# Fitting a nanobody to putrescine–pyruvate aminotransferase

The surface this nanobody covers on putrescine–pyruvate aminotransferase from Pseudomonadota is mostly helical. A stretch near the start of the target chain lies beside one near its end, presenting a mixture of hydrophobic and charged side chains.

Target sequence: MKNDTGPYFQALMRETFAHHPIVGEVHGHGLVASLQLAEAPAERRRFANGGDVGTICRDFCFTGNLIMRATGDRMLLSPPLVISRQEIDELVSKAKKAVDATAQQLGIS

Starting nanobody: QLQLVESGGGLVQAGGSMRLSCAASRNDGIVSMGWHRQAPGKQRELVAKIVSGMPTYADSVKGRFTISRDNTKNTVYLQMNSLKVEDTAVYYCAALWAGPEDRYWGQGTQVTVSS

Computed backbone of the complex, before any changes:
Amino acid sequence: MKNDTGPYFQALMRETFAHHPIVGEVHGHGLVASLQLAEAPAERRRFANGGDVGTICRDFCFTGNLIMRATGDRMLLSPPLVISRQEIDELVSKAKKAVDATAQQLGIS
Amino acid sequence: QLQLVESGGGLVQAGGSMRLSCAASRNDGIVSMGWHRQAPGKQRELVAKIVSGMPTYADSVKGRFTISRDNTKNTVYLQMNSLKVEDTAVYYCAALWAGPEDRYWGQGTQVTVSS
Repeated sequence: MKNDTGPYFQALMRETFAHHPIVGEVHGHGLVASLQLAEAPAERRRFANGGDVGTICRDFCFTGNLIMRATGDRMLLSPPLVISRQEIDELVSKAKKAVDATAQQLGIS
Repeated sequence: QLQLVESGGGLVQAGGSMRLSCAASRNDGIVSMGWHRQAPGKQRELVAKIVSGMPTYADSVKGRFTISRDNTKNTVYLQMNSLKVEDTAVYYCAALWAGPEDRYWGQGTQVTVSS
């Protein structure tokens, strides 16, 4: 099997955040992905104070030993080019926990 | 390339329990495994899935069904408790395998809950 960690990462990100209560979009290619945070994803409604939610999520990432960069309420995740599928699993699990904690702090769950 | 084989279905009385099993022919590259169901005249719906050890459940089954995965056997299980007549459906194992392809499906196993 050739080393296709990019497609694996993209599939895992999309599957992990599908229908998440504060994730409106999952985009990416290769080992770069972004999560657009939203107040009502099904209604495509953004949070009113752009960037505040992204900052909350970024701070949860730091306490969870993960770095996701925030631009507004869009989170960016870029694993190293040399990464195993197991490490990708761990990284995405940490991202999920941070996004879940963000939703809980906002009273959305 | 990926094959999924369900087992464990059948007839059960309302209030009863049943466990479904699904064995995958490969373990490498499986992003998620889970269960969908299709009742007569209805669209196929997600019942439960497990992604990196994190389960997700349809609201209609929360608290009654439990999904688990045994990576050493490439097998996912669905424990169904407190079964209701409306749980009657064909249950399909599903897996998302890393690559350009969509979900892979088993052939389905009938679960019938009688009153």

All structures and binding outcomes here are computational estimates, and none has been measured. Numbering is sequential along each chain, without an antibody scheme. Every mutation is in the nanobody and is made on the parent sequence, meaning the best design so far.

At the start, all three binding loops meet at target Glu15: Val31 and Ser32 from CDR1, Lys49 and Val51 from CDR2, and Leu96 and Arg103 from CDR3.

## Step 1

The binder bearing Val51 to Arg and Met54 to Gln is predicted to engage the target far less tightly than the parent sequence. In CDR2, Val51 rests against target Glu15, and Met54 against target Ser93 and Lys96. The variant cannot be placed reliably. Losing two hydrophobic side chains may be the cause, though their effects cannot be separated.

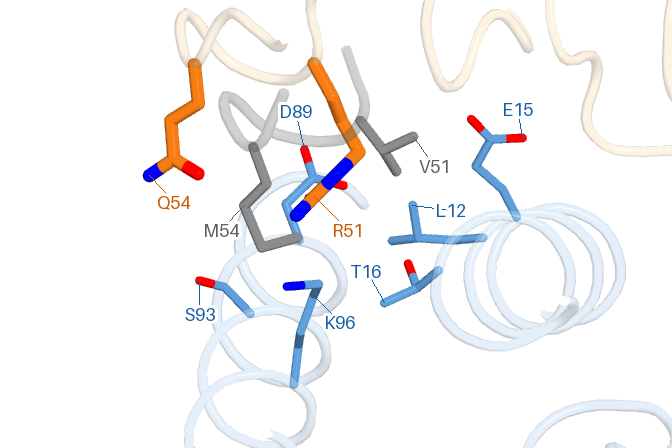
Val51 to Arg and Met54 to Gln, with old side chains gray, new ones orange, and target residues including Glu15, Ser93 and Lys96 blue. In every panel, a dashed line is a polar contact in that particular model; some don't hold up in repeat predictions, and the text doesn't count them.

## Step 2

Swap in Gly29 to Phe and Leu96 to Met, and predicted binding weakens. Gly29 only grazes target Tyr8 and Arg85, while Leu96 packs against target Glu15. No dependable complex emerges, so it is only a guess that flexible methionine supports the glutamate less well.

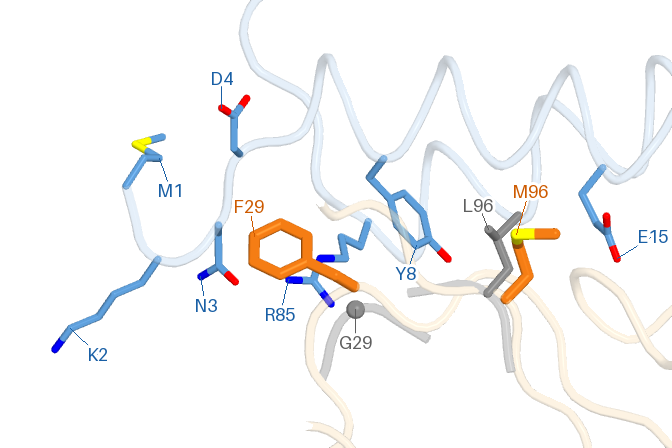
Gly29 to Phe and Leu96 to Met, with target Tyr8, Glu15 and Arg85.

## Step 3

For Gly53 to Ile with Arg103 to Asp, the computed verdict is stabilizing for binding. Ile53 gives CDR2 new packing against target Asp89 and Ser93, where glycine had no steady contact. Binder Asn27, Ser52 and Met54 also gain contacts with target Arg85, Leu12 and Thr16, respectively.

Asp103 gives up the salt bridge to target Glu15, and binder Lys49 loses its packing and hydrogen bond there. The gains apparently outweigh those losses, and both mutations enter the parent sequence.

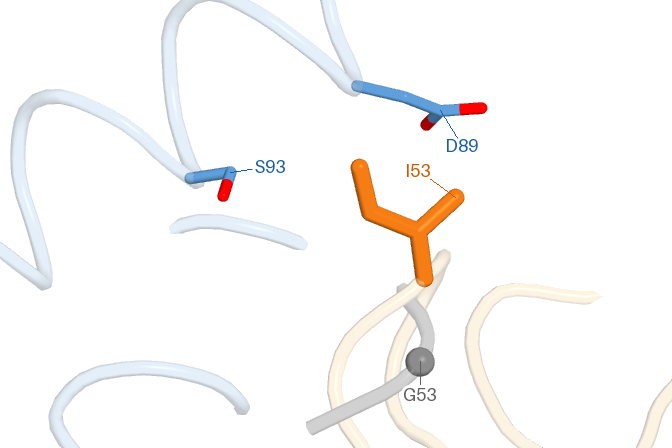
Gly53 to Ile, with target Asp89 and Ser93.

## Step 4

With Asn27 to Asp, Gly29 to Tyr, Val31 to Phe and Ile53 to Leu, the binder is expected to hold far less tightly than the parent sequence. Val31 nestles among target Tyr8, Ala11, Leu12 and Glu15, where a phenyl ring may not fit. The mutations also affect residues touching target Arg85 and Asp89, and without a reliable structure the blame stays shared.

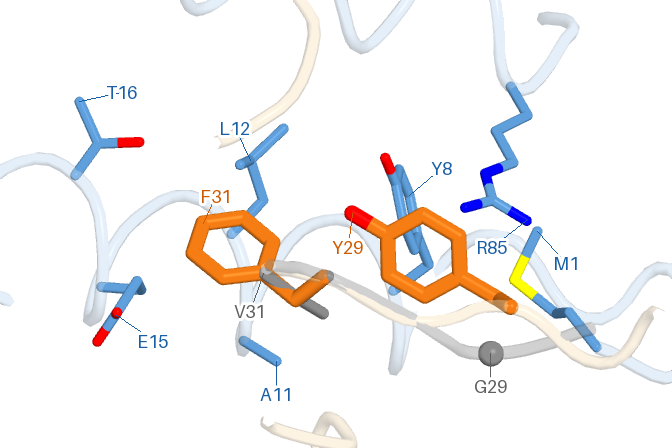
Val31 to Phe and Gly29 to Tyr, overlaid on the parent's pose near target Tyr8, Leu12 and Arg85.

## Step 5

Introduce Met33 to Trp, Met54 to Tyr, Pro100 to Gly and Asp103 to His, and modelled binding becomes much weaker. Of the four original residues, only Met54 steadily touches the target, at Thr16, Ser93 and Lys96. A rigid ring might follow that surface poorly, or the other mutations might reshape the loops; the variant's placement is too uncertain to tell.

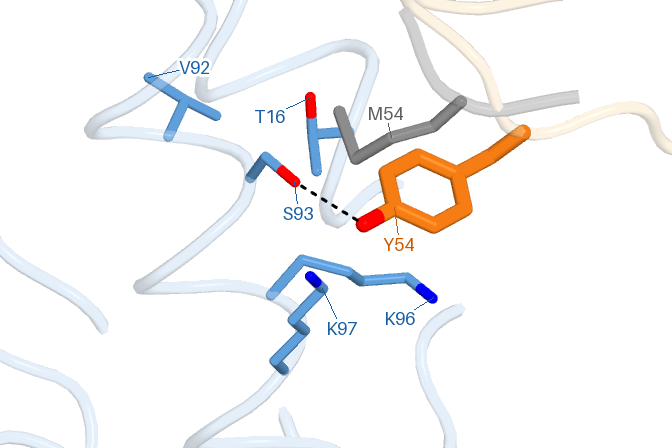
Met54 to Tyr, with target Thr16, Ser93 and Lys96.

## Step 6

The combination of Asn27 to Tyr, Gly29 to Lys, Ser52 to Trp and Ala98 to Gln is predicted to be strongly destabilizing for binding. Ser52 sits against target Leu12 and hydrogen-bonds to target Asp89, while Ala98 touches target Tyr8. All four replacements are larger, so crowding could explain why no convincing complex forms.

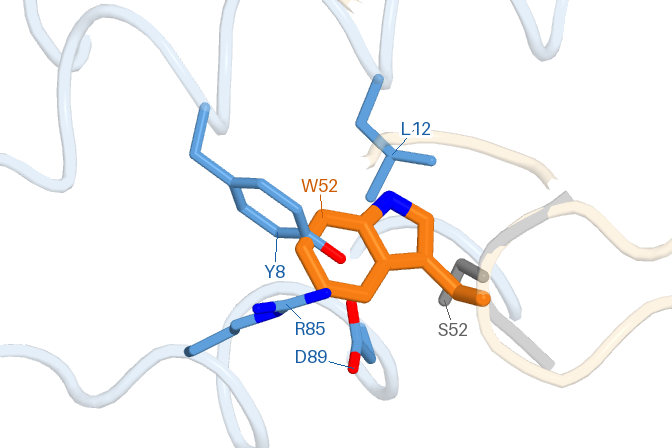
Ser52 to Trp, overlaid on the parent's pose near target Tyr8, Leu12 and Asp89.

## Step 7

The binder carrying Ser52 to Trp and Ile53 to Ser is computed to engage far less tightly than the parent sequence. Tryptophan removes the hydroxyl that bonded to target Asp89, and serine offers little to pack against target Asp89 and Ser93. Trp52 again accompanies an unresolved binding mode, suggesting limited room between the helices, although it is not tested alone.

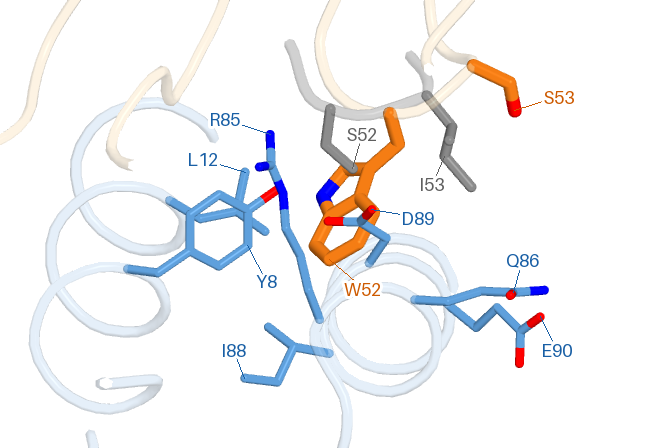
Ser52 to Trp and Ile53 to Ser, overlaid on the parent's pose near target Leu12, Asp89 and Glu90.

## Step 8

Put in Ser32 to Tyr and Met54 to Tyr, and the prediction is a much weaker binder. Ser32 hydrogen-bonds to target Glu15, and tyrosine would carry its hydroxyl much farther out. The second ring replaces the methionine spanning target Thr16, Ser93 and Lys96. Either could explain the lack of a trustworthy fit.

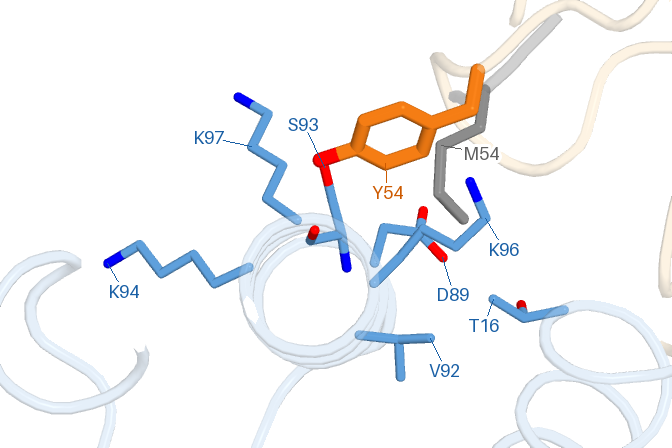
Met54 to Tyr, overlaid on the parent's pose near target Thr16, Ser93 and Lys96.

## Step 9

For Asp28 to Phe with Val51 to Ala, the computed verdict is severely destabilizing for binding. Asp28 merely brushes target Arg85, whereas Val51 packs against target Glu15. Alanine may leave a gap there, and phenylalanine may disturb CDR1, but there is no reliable geometry to check either idea.

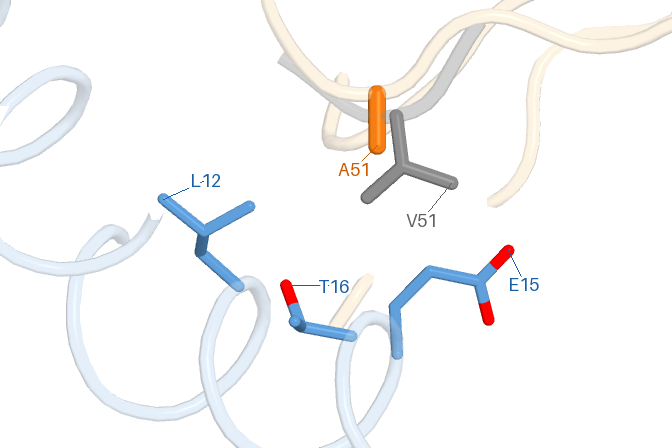
Val51 to Ala, overlaid on the parent's pose near target Leu12, Glu15 and Thr16.

## Step 10

The binder bearing Asp28 to Ser and Val31 to Ile is predicted to grip far less tightly than the parent sequence. Isoleucine adds just one carbon beside target Tyr8, Ala11, Leu12 and Glu15, yet the variant finds no clear seat. Valine may already fill that space, though losing the aspartate near target Arg85 could also matter.

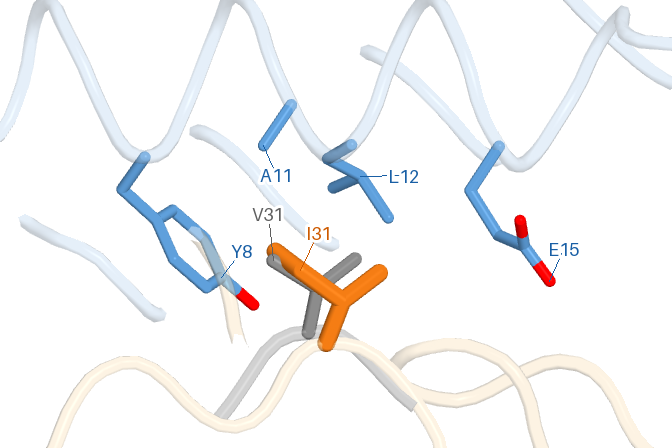
Val31 to Ile, with target Tyr8, Ala11, Leu12 and Glu15.

## Step 11

Swap in Asp28 to Glu, Gly29 to Leu, Ser52 to Gly and Asp103 to Arg, and predicted binding strengthens. Arg103 restores the salt bridge to target Glu15, Leu29 reaches target Asp4, and binder Ile53 extends its packing to target Glu90.

Glu28 makes no steady contact, and Gly52 only skims the surface that serine held. CDR1 also loses its Asn27 hydrogen bond to target Arg85 and its Val31 and Ser32 contacts with target Glu15. Better charge pairing and broader packing plausibly compensate, and all four mutations are carried forward.

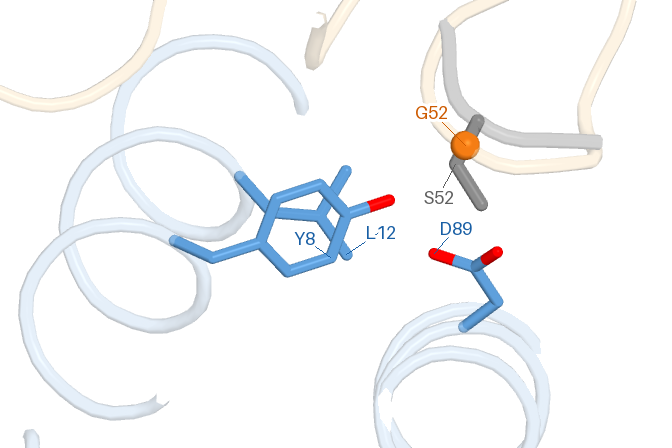
Ser52 to Gly, with target Tyr8, Leu12 and Asp89.

## Step 12

Together, Val51 to Leu, Met54 to Val, Ala98 to Val and Arg103 to Lys are modelled as destabilizing for binding. Leu51 and Val98 actually touch more of the target. However, Val54 keeps only target Ser93, whereas methionine also reached Thr16, Val92 and Lys96. Target Glu15 loses its salt bridges to binder positions 49 and 103. Reach and charge pairing seem to matter more than the added bulk.

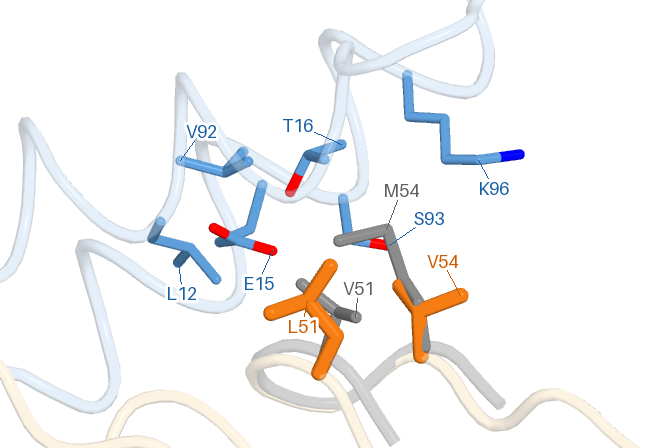
Val51 to Leu and Met54 to Val, with target Glu15, Thr16, Ser93 and Lys96.

## Step 13

The binder bearing Asn27 to Tyr and Gly99 to Pro is predicted to engage more tightly than the parent sequence. Neither original residue has a steady contact. Now Tyr27 lies against target Arg85, binder residues 27 and 28 make backbone hydrogen bonds with it, and Pro99 in CDR3 meets target Asp4 and Pro7. Binder Ser32 also regains its hydrogen bond to target Glu15. Proline may additionally stiffen its loop. Both mutations are kept.

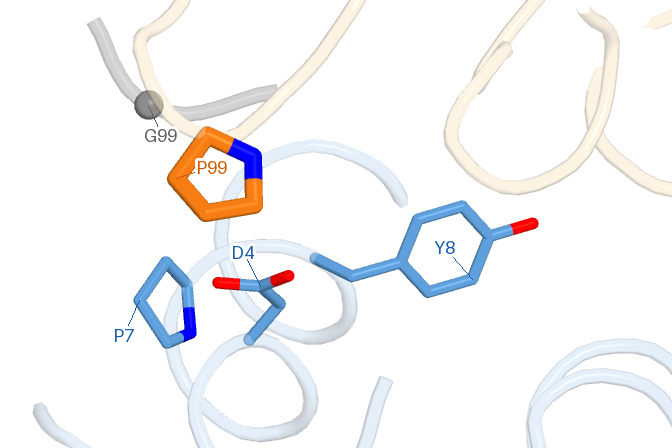
Gly99 to Pro, with target Asp4, Pro7 and Tyr8.

## Step 14

Introduce Leu29 to Met, Ile30 to Tyr, Met54 to Gln and Pro99 to Tyr, and expected binding weakens. Met29 lets go of target Met1 and Asp4, and binder positions 27 and 30 lose their backbone bonds with target Arg85. Gln54 hydrogen-bonds to target Ser93 but abandons methionine's other partners, while Tyr99 retains only target Pro7. New packing elsewhere in CDR3 apparently cannot repay these losses.

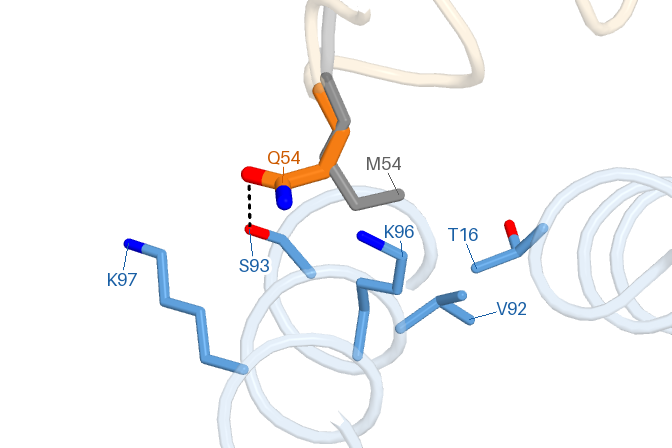
Met54 to Gln, with target Thr16, Val92, Ser93 and Lys96.

## Step 15

For Tyr27 to Leu, Glu28 to Gly, Leu29 to Tyr and Pro99 to Ile, the computed verdict is roughly neutral for binding. Positions 27 and 28 release target Arg85, but Tyr29 now packs against it as well as target Asp4. Ile99 preserves proline's contacts, and binder Ala98 and Glu101 gain packing on target Tyr8 and Ala11, respectively. It looks like an even trade, and the parent sequence stays.

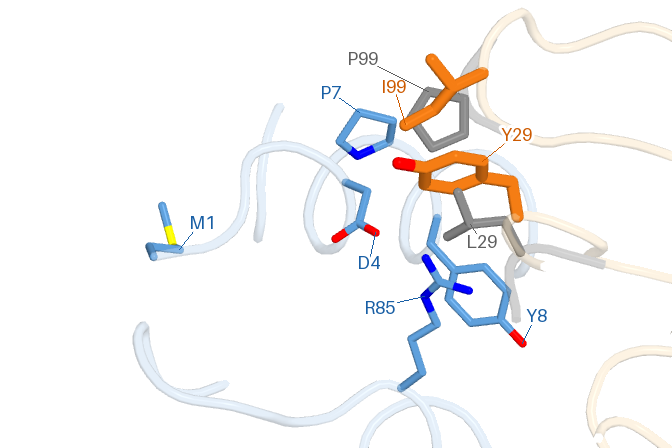
Leu29 to Tyr and Pro99 to Ile, with target Asp4, Pro7 and Arg85.

## Step 16

With Leu29 to Ile, Val51 to Ile, Pro99 to Ala and Glu101 to Asp, the binder is predicted to hold less tightly than the parent sequence. Ile51 still touches target Glu15 and Thr16, and Asp101 keeps the salt bridge to target Arg14. The cost probably lies elsewhere: Ile29 and Ala99 both lose target Asp4, and binder Tyr27 and Ile30 lose their backbone bonds with target Arg85.

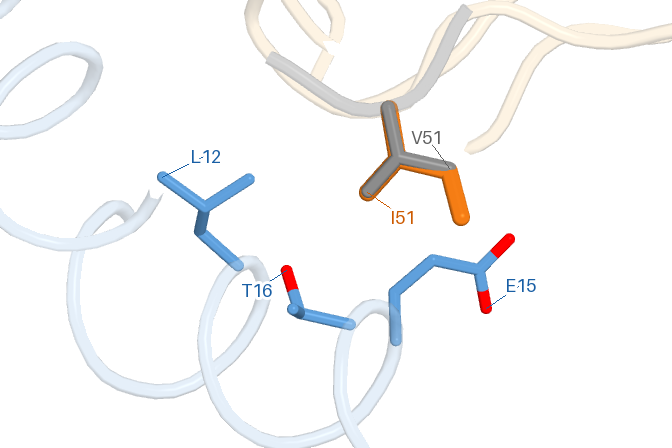
Val51 to Ile, with target Leu12, Glu15 and Thr16.

## Step 17

Swap in Leu96 to Lys and Arg103 to Lys, and the modelled binder ends up weaker. Lys96 forms a salt bridge with target Glu15, but Lys103 loses one, perhaps because lysine lacks arginine's reach and broad guanidinium group. Binder Tyr27, Val51 and Pro99 each shed a contact too, suggesting that moving the bridge shifts the whole fit.

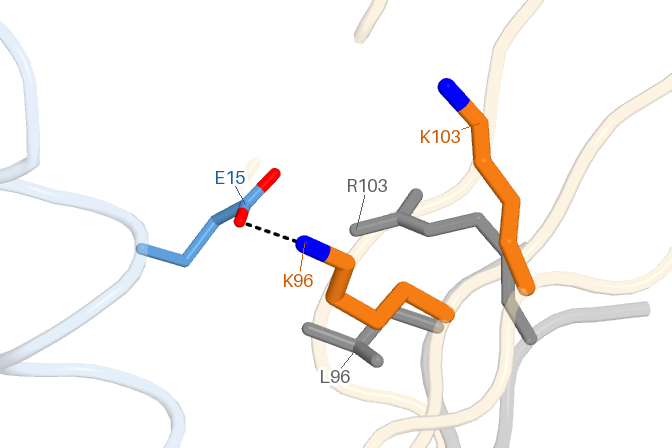
Leu96 to Lys and Arg103 to Lys, with target Glu15.

## Step 18

Pairing Glu28 to Leu with Arg103 to Lys is predicted to destabilize binding. Lys103 once more fails to hold target Glu15, and binder positions 27 and 28 lose their backbone bonds with target Arg85. Either loss could account for the result.

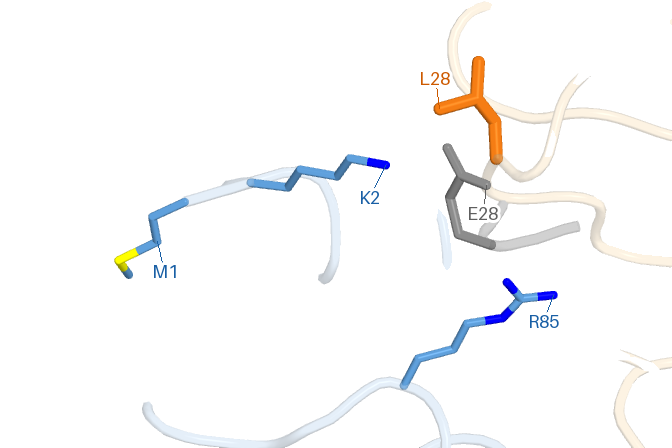
Glu28 to Leu, with target Met1, Lys2 and Arg85.

## What this target wants

The best design is the parent sequence from step 13, with a confidently modelled interface and far better predicted binding than the start. It carries Asn27 to Tyr, Asp28 to Glu, Gly29 to Leu, Ser52 to Gly, Gly53 to Ile and Gly99 to Pro.

Final nanobody: QLQLVESGGGLVQAGGSMRLSCAASRYELIVSMGWHRQAPGKQRELVAKIVGIMPTYADSVKGRFTISRDNTKNTVYLQMNSLKVEDTAVYYCAALWAPPEDRYWGQGTQVTVSS

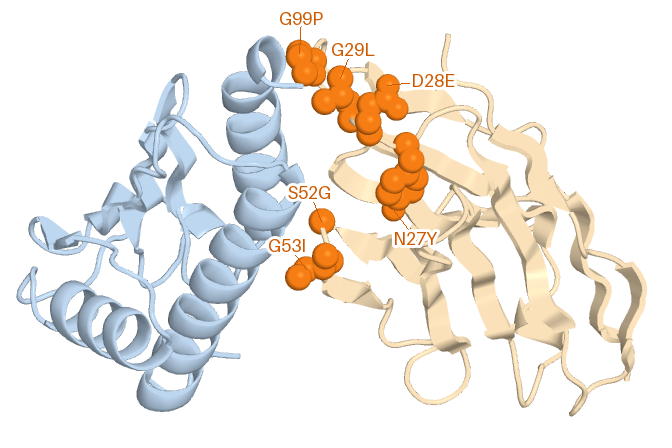
The whole final complex, with the target pale blue, the binder pale orange and side chains that differ from the start as orange spheres.

The predictions favor surrounding target Glu15 with salt bridges from binder Lys49 and Arg103, a hydrogen bond from Ser32, and aliphatic packing from Val31, Val51 and Leu96. Toward the neighboring helix, they favor a small binder residue at 52, a branched hydrophobic one at 53 and a long, flexible methionine at 54.

At the rim, they favor CDR1 contact with target Arg85, an acidic binder residue at 101 facing target Arg14, and packing around target Asp4 from binder positions 29 and 99, where leucine with proline or tyrosine with isoleucine can serve.

They disfavor enlarging binder Val31, placing aromatic rings at 32, 52 or 54, shortening Met54 or making it polar, and substituting lysine for Arg103. Since every mutation comes with others, each of these preferences remains an inference.